The starting design was an antibody Fv modelled against a bacterial GIY-YIG nuclease family protein. All structures and binding changes described here were computed, and none was measured. Residues are numbered sequentially along each chain, not by an antibody numbering scheme.

Target sequence: MENFSKKEIKEQYKNRIVIGGVYCIKCNGNGRTWIKSTKDITGQINKLNFFVSTNSCPEPGMYSEWNQYGANSFSFTILEEIKKGETQTDREFAEDICVLYDMWMEKQQQESVEI

Starting design: VH: EVQLVESGGGLVQPGGSLRLSCAASGFDFYASSMNWVRQAPGKGLEWVGEIKGVGRRITTHYAESVKGRFTISRDDSKNSLYLQMNSLKTEDTAVYYCARFTTDYNPFGGNQAGGDPWGQGTTVTVSS VL: DIVMTQTPLSLSVTPGQPASISCKSSQSLLSEIGLTRLNWVLQKPGQSPQRLIYEASNRDSGVPDRFSGSGSGTDFTLKISRVEAEDVGVYYCMQTLEGTTFGQGTKLEIK

A model of the two together, with the target as the first chain:
Amino acid sequence: MENFSKKEIKEQYKNRIVIGGVYCIKCNGNGRTWIKSTKDITGQINKLNFFVSTNSCPEPGMYSEWNQYGANSFSFTILEEIKKGETQTDREFAEDICVLYDMWMEKQQQESVEI
Amino acid sequence: EVQLVESGGGLVQPGGSLRLSCAASGFDFYASSMNWVRQAPGKGLEWVGEIKGVGRRITTHYAESVKGRFTISRDDSKNSLYLQMNSLKTEDTAVYYCARFTTDYNPFGGNQAGGDPWGQGTTVTVSS
Amino acid sequence: DIVMTQTPLSLSVTPGQPASISCKSSQSLLSEIGLTRLNWVLQKPGQSPQRLIYEASNRDSGVPDRFSGSGSGTDFTLKISRVEAEDVGVYYCMQTLEGTTFGQGTKLEIK
Repeated sequence: MENFSKKEIKEQYKNRIVIGGVYCIKCNGNGRTWIKSTKDITGQINKLNFFVSTNSCPEPGMYSEWNQYGANSFSFTILEEIKKGETQTDREFAEDICVLYDMWMEKQQQESVEI
Repeated sequence: EVQLVESGGGLVQPGGSLRLSCAASGFDFYASSMNWVRQAPGKGLEWVGEIKGVGRRITTHYAESVKGRFTISRDDSKNSLYLQMNSLKTEDTAVYYCARFTTDYNPFGGNQAGGDPWGQGTTVTVSS
Repeated sequence: DIVMTQTPLSLSVTPGQPASISCKSSQSLLSEIGLTRLNWVLQKPGQSPQRLIYEASNRDSGVPDRFSGSGSGTDFTLKISRVEAEDVGVYYCMQTLEGTTFGQGTKLEIK
């Protein structure tokens, strides 16, 4: 194992940039959308890559569309990024993301009525 | 169908003002960062500025050549993007495009929804 | 401001022959979420611009596979394996990391 001190490990973790946000997954086969949030956009992208590479549906709510249209019928759009503050706690960051998620869910609801 | 349609171009004297509009359809306009790009006759593309989607603290950014003279705004209820141009100079003569620039990496590996649409452009001529 | 430098500024190519366009940025275009903010755009004569390549190497829908993008960091390349008459126009690289900046453009003509 590496010889890094506990202090050095903590400093590396503290200095990494954490970007969360809100994203939209759309099934192009039927136009259905899912708005979701994450504390870690990079991590979420990597997770989705893994599910797709194993031909596994990443969310139970998408199962019908996954089976009918296949993985290649889905798209991914980052709606908003939010950078975690240096002194911001994980709880405070999650609350900010929740506010953004609620705002995007309200906008999605209004656009659905226009259909 | 994703569409962007510019309007409001015309002939104006130096020092004058003009307001361009861009009507958007077929995508989540309120979510999108929208841009103005211009192209002077016989020249390359030059970015004018952007306005970010909802939920952003700082919503507009401009190229230095237009800062202080141009203002980008949006009306999400009308799916419309605007460019207010004041103190116009002959150097501002160009075709003005509206465009959406987005992150299109798709972990699902399929076709991207909407892409980066560009409008057909509207011509602004600043001349005595 | 990120400066984008294209070479060459003009190409004259015999149909069926390859073409290569270089683009260099004044700083890395790798975003904080690990995506490369570099696109290639083609403006055909008399038309508005259209995107060809996004995120350095991904072809847009409907773009022929003779177009390929490569590169990372600050050095990027667009290649056309076999140039056809319909490929004439001006090619721009474009960064979207901090605002947007275009390269000078490369005009592709048929000999």

In CDR-H3, heavy-chain F108 lay among target residues I25, L48, V52, P58, W66, F74, S75 and F76, with heavy-chain Y105 and P107 packed nearby. Heavy-chain Y30 and V54 rested on a target helix at W104 and K107. Light-chain E32 and R37 formed salt bridges with target K83 and E81, respectively, while light-chain I33 sat against target I19 and I41.

In round 1, heavy-chain Y105T was predicted to impair binding. The tyrosine had packed against target I45 and hydrogen-bonded to target N49, and the threonine variant could not be placed reliably. A small polar side chain may have been a poor partner for I45. The starting design remained the current lead.

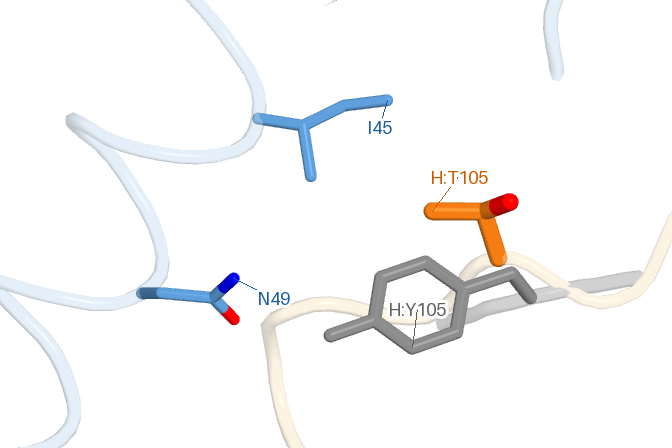
Heavy-chain Y105T is shown beside target I45 and N49, with the old side chain gray, the new one orange and target residues blue. Only one of the repeated predictions is pictured each time, with dashes for its possible hydrogen bonds; the text follows the consensus of the predictions, so the two can differ.

Round 2 combined heavy-chain P107E with light-chain E32N, and predicted affinity fell sharply. The proline had rested on target L48 and F76, while E32 had touched target I17 and I19 besides pairing with K83. No dependable pose emerged. Placing a charge against hydrophobic residues and removing a salt bridge were both plausible costs, but their effects could not be separated.

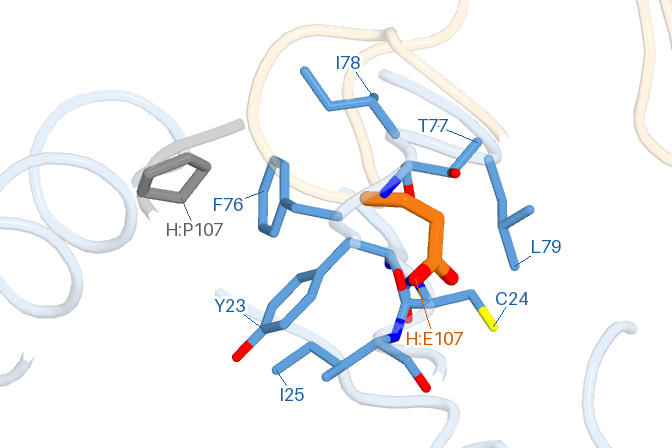
Heavy-chain P107E is laid onto the earlier pose, with target Y23 to I25 and F76 to L79 drawn.

Heavy-chain G110L, in round 3, came out behind in the prediction. This CDR-H3 glycine had only grazed target N72, and with leucine the binding geometry became uncertain. Glycine allows backbone angles that other residues resist, so it may have mattered mainly for loop shape.

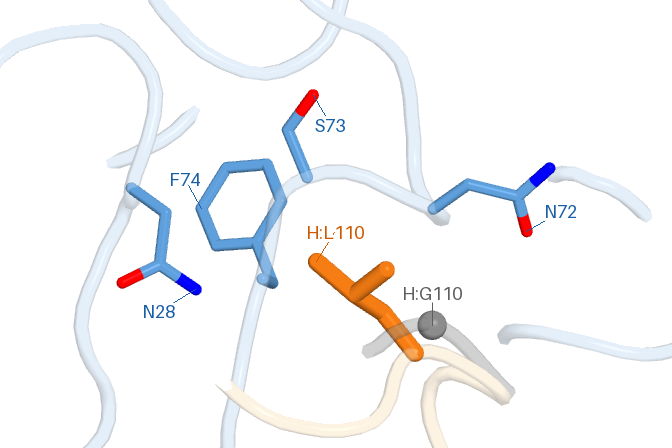
Heavy-chain G110L appears with target N28, N72, S73 and F74.

Round 4 tried heavy-chain G110P, and predicted affinity decreased. The glycine's light touch on target N72 again gave way to an unsettled pose. Leucine adds bulk and proline restricts the backbone, so both results fitted a need for a small, flexible residue.

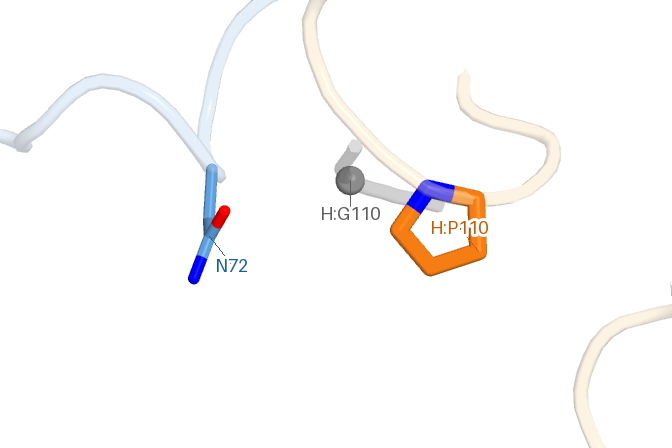
Heavy-chain G110P is overlaid on the earlier pose near target N72.

With heavy-chain P107I in round 5, predicted affinity rose substantially. Isoleucine kept the proline's contacts with target L48 and F76 and also reached I45, suggesting that a branched hydrocarbon filled this nonpolar patch more fully. Heavy-chain Y30 gained packing against target I35 and hydrogen bonds to K107 and Q108. Meanwhile, heavy-chain Y105 and N106 lost their hydrogen bonds to target N49 and F74, and heavy-chain F108 lost contact with target L48. This variant became the current lead.

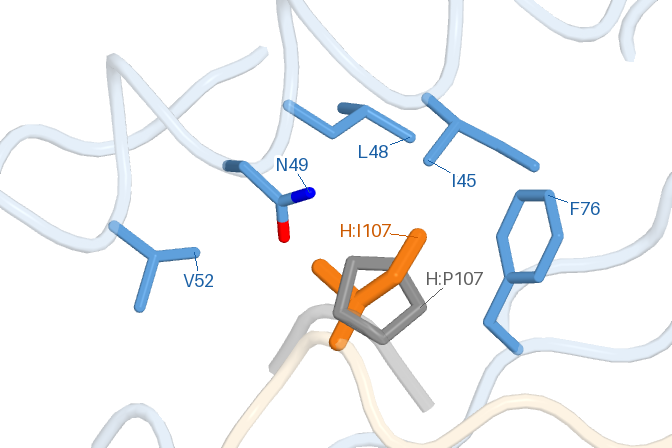
Heavy-chain P107I is shown among target I45, L48, N49, V52 and F76.

Round 6 paired heavy-chain Q112L with light-chain E32W, a combination expected to hurt binding badly. Q112, in CDR-H3, had lain against target S75, and E32 had contacted target I17, I19 and K83. The variant had no trustworthy placement. Tryptophan is bulky and cannot form the salt bridge to K83, a possible explanation, although neither substitution was tested alone.

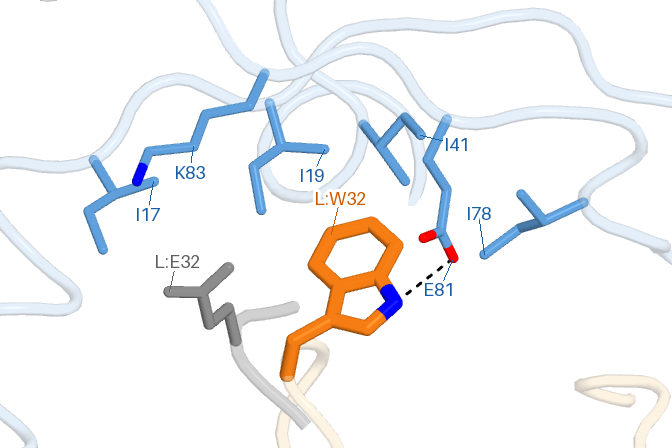
Light-chain E32W appears with target I17, I19, I41, I78, E81 and K83.

Light-chain T100Y, in round 7, left predicted affinity essentially unchanged. Neither residue at this CDR-L3 position made lasting contact with the target, so the added ring apparently had nothing to engage. Heavy-chain Q112 and A113 lost their packing against target S75 and N28 at no evident cost. The substitution was not kept.

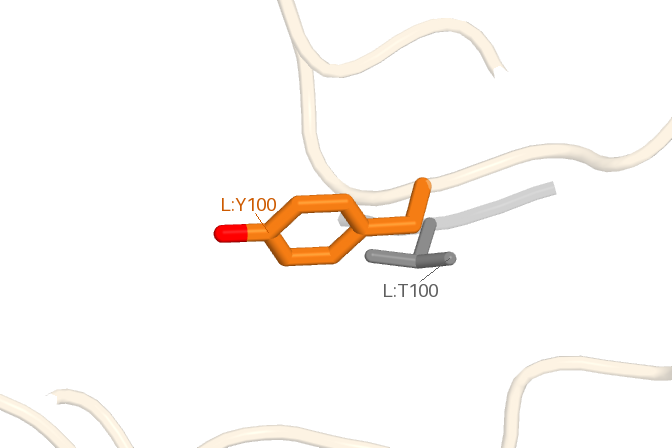
Light-chain T100Y is shown with no target residue close enough to draw.

In round 8, heavy-chain G110E came out far behind in the prediction. Where glycine had brushed target N72, glutamate left the complex without a reliable pose. Hydrophobic, rigid and charged replacements had now all fared worse, which strengthened the inference that the loop depended on glycine.

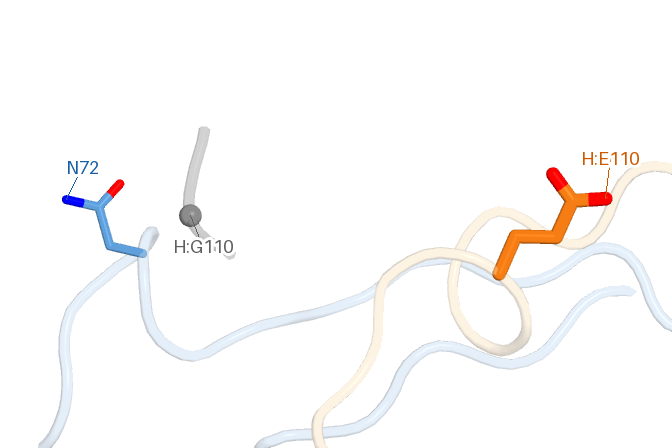
Heavy-chain G110E is laid onto the earlier pose beside target N72.

Round 9 joined heavy-chain G53Q and Q112L, and predicted affinity fell. In CDR-H2, G53 had hydrogen-bonded through its backbone to target K107; the glutamine also bonded to K107 and packed against it and W104. At position 112, packing against target S75 dwindled to faint contact with S75 and N28. Elsewhere, gains included a backbone hydrogen bond from heavy-chain G55 to target E80, and losses included one from heavy-chain Y30 to target K107. These mixed changes singled out neither substitution.

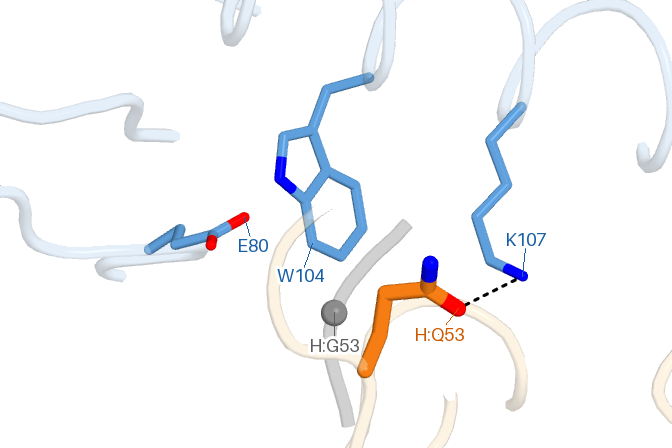
Heavy-chain G53Q is shown with target E80, W104 and K107.

Heavy-chain T102I, in round 10, was expected to hurt binding. The CDR-H3 threonine had scarcely reached target T77, whereas isoleucine packed against it, and heavy-chain A31 gained contact with target W104. However, heavy-chain D28 lost its salt bridge to target K26, and heavy-chain Y30 lost its packing on target I35 and its backbone hydrogen bond to K107. Closer local packing did not ensure a better prediction.

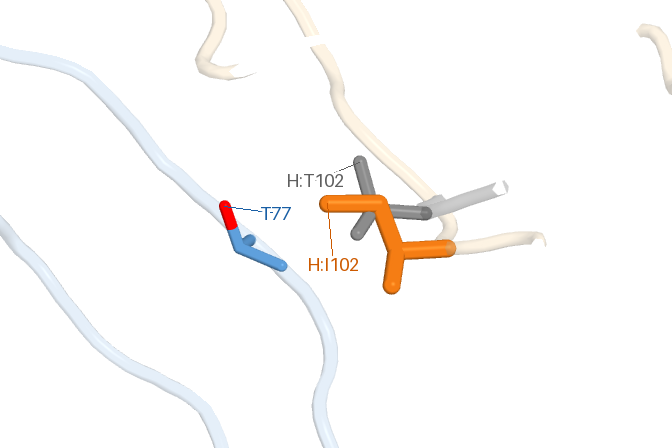
Heavy-chain T102I appears next to target T77.

Predicted affinity decreased with heavy-chain R56M in round 11. The CDR-H2 arginine had skimmed target V99 and M103, while methionine settled against target E80, I82 and L100. The same heavy-chain D28 and Y30 contacts disappeared as in round 10. Methionine may have drawn the loop into a less favorable arrangement. The current lead still carried only P107I.

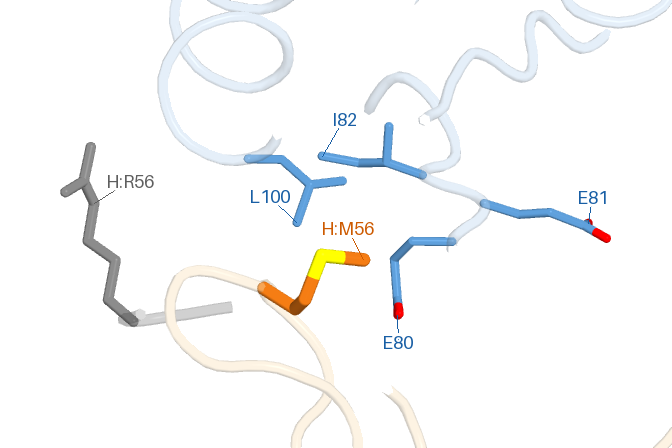
Heavy-chain R56M is shown with the old binder laid onto the new pose, near target E80, E81, I82 and L100.

Round 12 brought heavy-chain F29I and R56Q together, and the pair was predicted to improve binding. Position 29, in CDR-H1, had no stable target contact before or after, and glutamine only grazed target M103, much as arginine had. The contacts did not explain the gain, and neither substitution could be credited alone. The same heavy-chain D28 and Y30 contacts vanished here too, so their loss was not a sufficient explanation for rounds 10 and 11. Both substitutions joined P107I in the current lead.

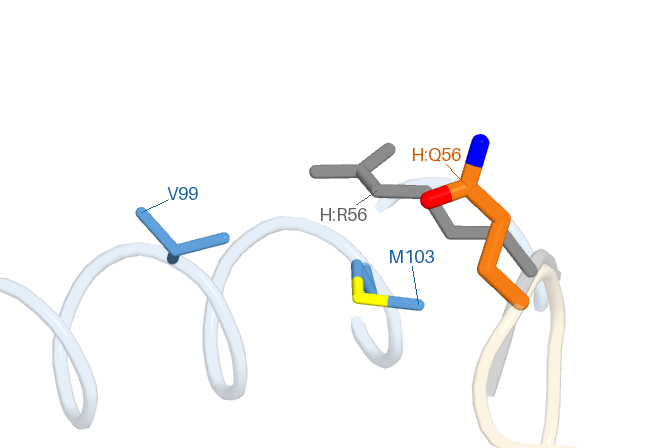
Heavy-chain R56Q appears beside target V99 and M103.

In round 13, heavy-chain Y105V came out ahead in the prediction. In the current lead, tyrosine had packed against target I45 and F76 and shared a backbone-to-backbone hydrogen bond with F76. Valine preserved these contacts and added target I78. Threonine, tried in round 1, has nearly the same shape but a hydroxyl in place of a methyl, suggesting that this patch favored a nonpolar side chain. The comparison was imperfect, because the two substitutions were made in different backgrounds. Y105V was carried forward.

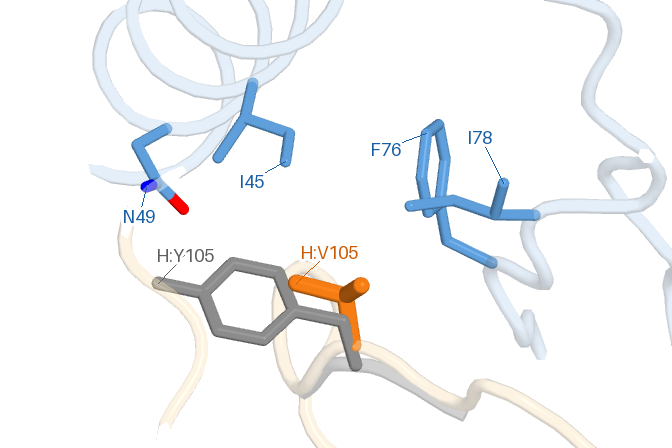
Heavy-chain Y105V is shown with target I45, N49, F76 and I78.

Round 14 introduced heavy-chain G55L, and predicted affinity held about level. The CDR-H2 glycine had made marginal contact with target M103, whereas leucine lay against M103 and E106. The extra packing brought no clear benefit, and the current lead was retained.

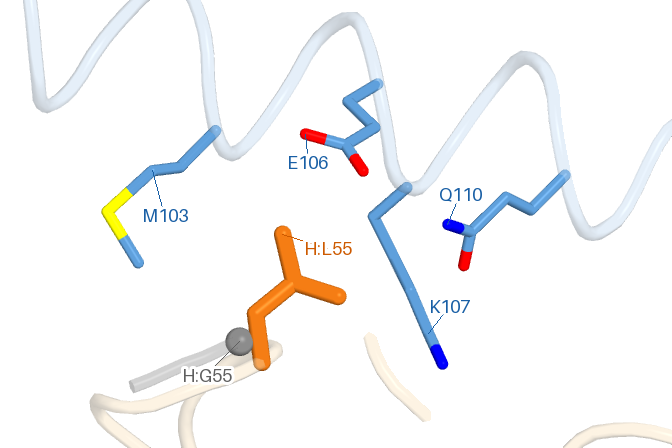
Heavy-chain G55L appears with target M103, E106, K107 and Q110.

The best design overall was the round 13 variant, carrying heavy-chain F29I, R56Q, Y105V and P107I with an unchanged light chain. It came out far ahead of the starting design in the prediction, and its interface was modelled with confidence.

Final design: VH: EVQLVESGGGLVQPGGSLRLSCAASGFDIYASSMNWVRQAPGKGLEWVGEIKGVGQRITTHYAESVKGRFTISRDDSKNSLYLQMNSLKTEDTAVYYCARFTTDVNIFGGNQAGGDPWGQGTTVTVSS VL: DIVMTQTPLSLSVTPGQPASISCKSSQSLLSEIGLTRLNWVLQKPGQSPQRLIYEASNRDSGVPDRFSGSGSGTDFTLKISRVEAEDVGVYYCMQTLEGTTFGQGTKLEIK

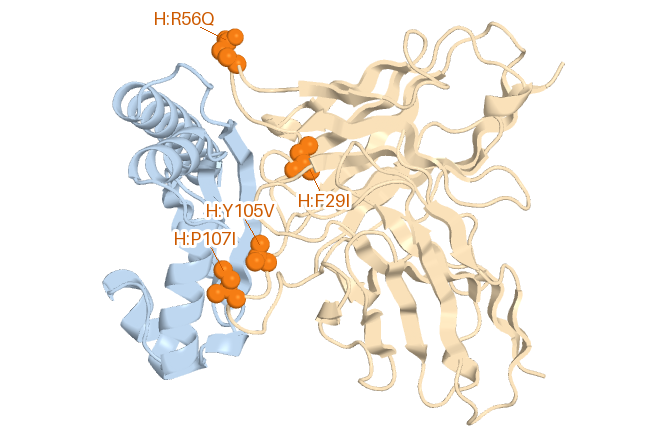
The whole final complex is shown with the target pale blue, the binder pale orange and the side chains that differ from the start as orange spheres.

Against this target, the predictions favored a hydrophobic CDR-H3 face: compact valine at heavy-chain 105 and isoleucine at 107, together covering target I45, L48, F76 and I78. Beside them, the aromatic heavy-chain F108, which was never varied, sat among target I25, V52, P58, W66 and F74. Backbone hydrogen bonds from heavy-chain T103 and V105 aligned the loop with the target strand at I78 and F76.

Around this core, the favored design kept heavy-chain Y30 and V54 against the target helix bearing W104, and light-chain I33 against target I19 and I41. Complementary charges paired heavy-chain R57 with target E80, heavy-chain D76 with target K107, and light-chain E32 with target K83. The predictions argued against replacing heavy-chain G110 and against heavy-chain Y105T, T102I and R56M. Paired substitutions also cautioned, less directly, against a charge at heavy-chain 107, the loss of light-chain E32, and heavy-chain G53Q or Q112L. Added hydrophobic contact was expected to help on the patch around target I45 and F76, but brought no predicted gain where it was tried elsewhere.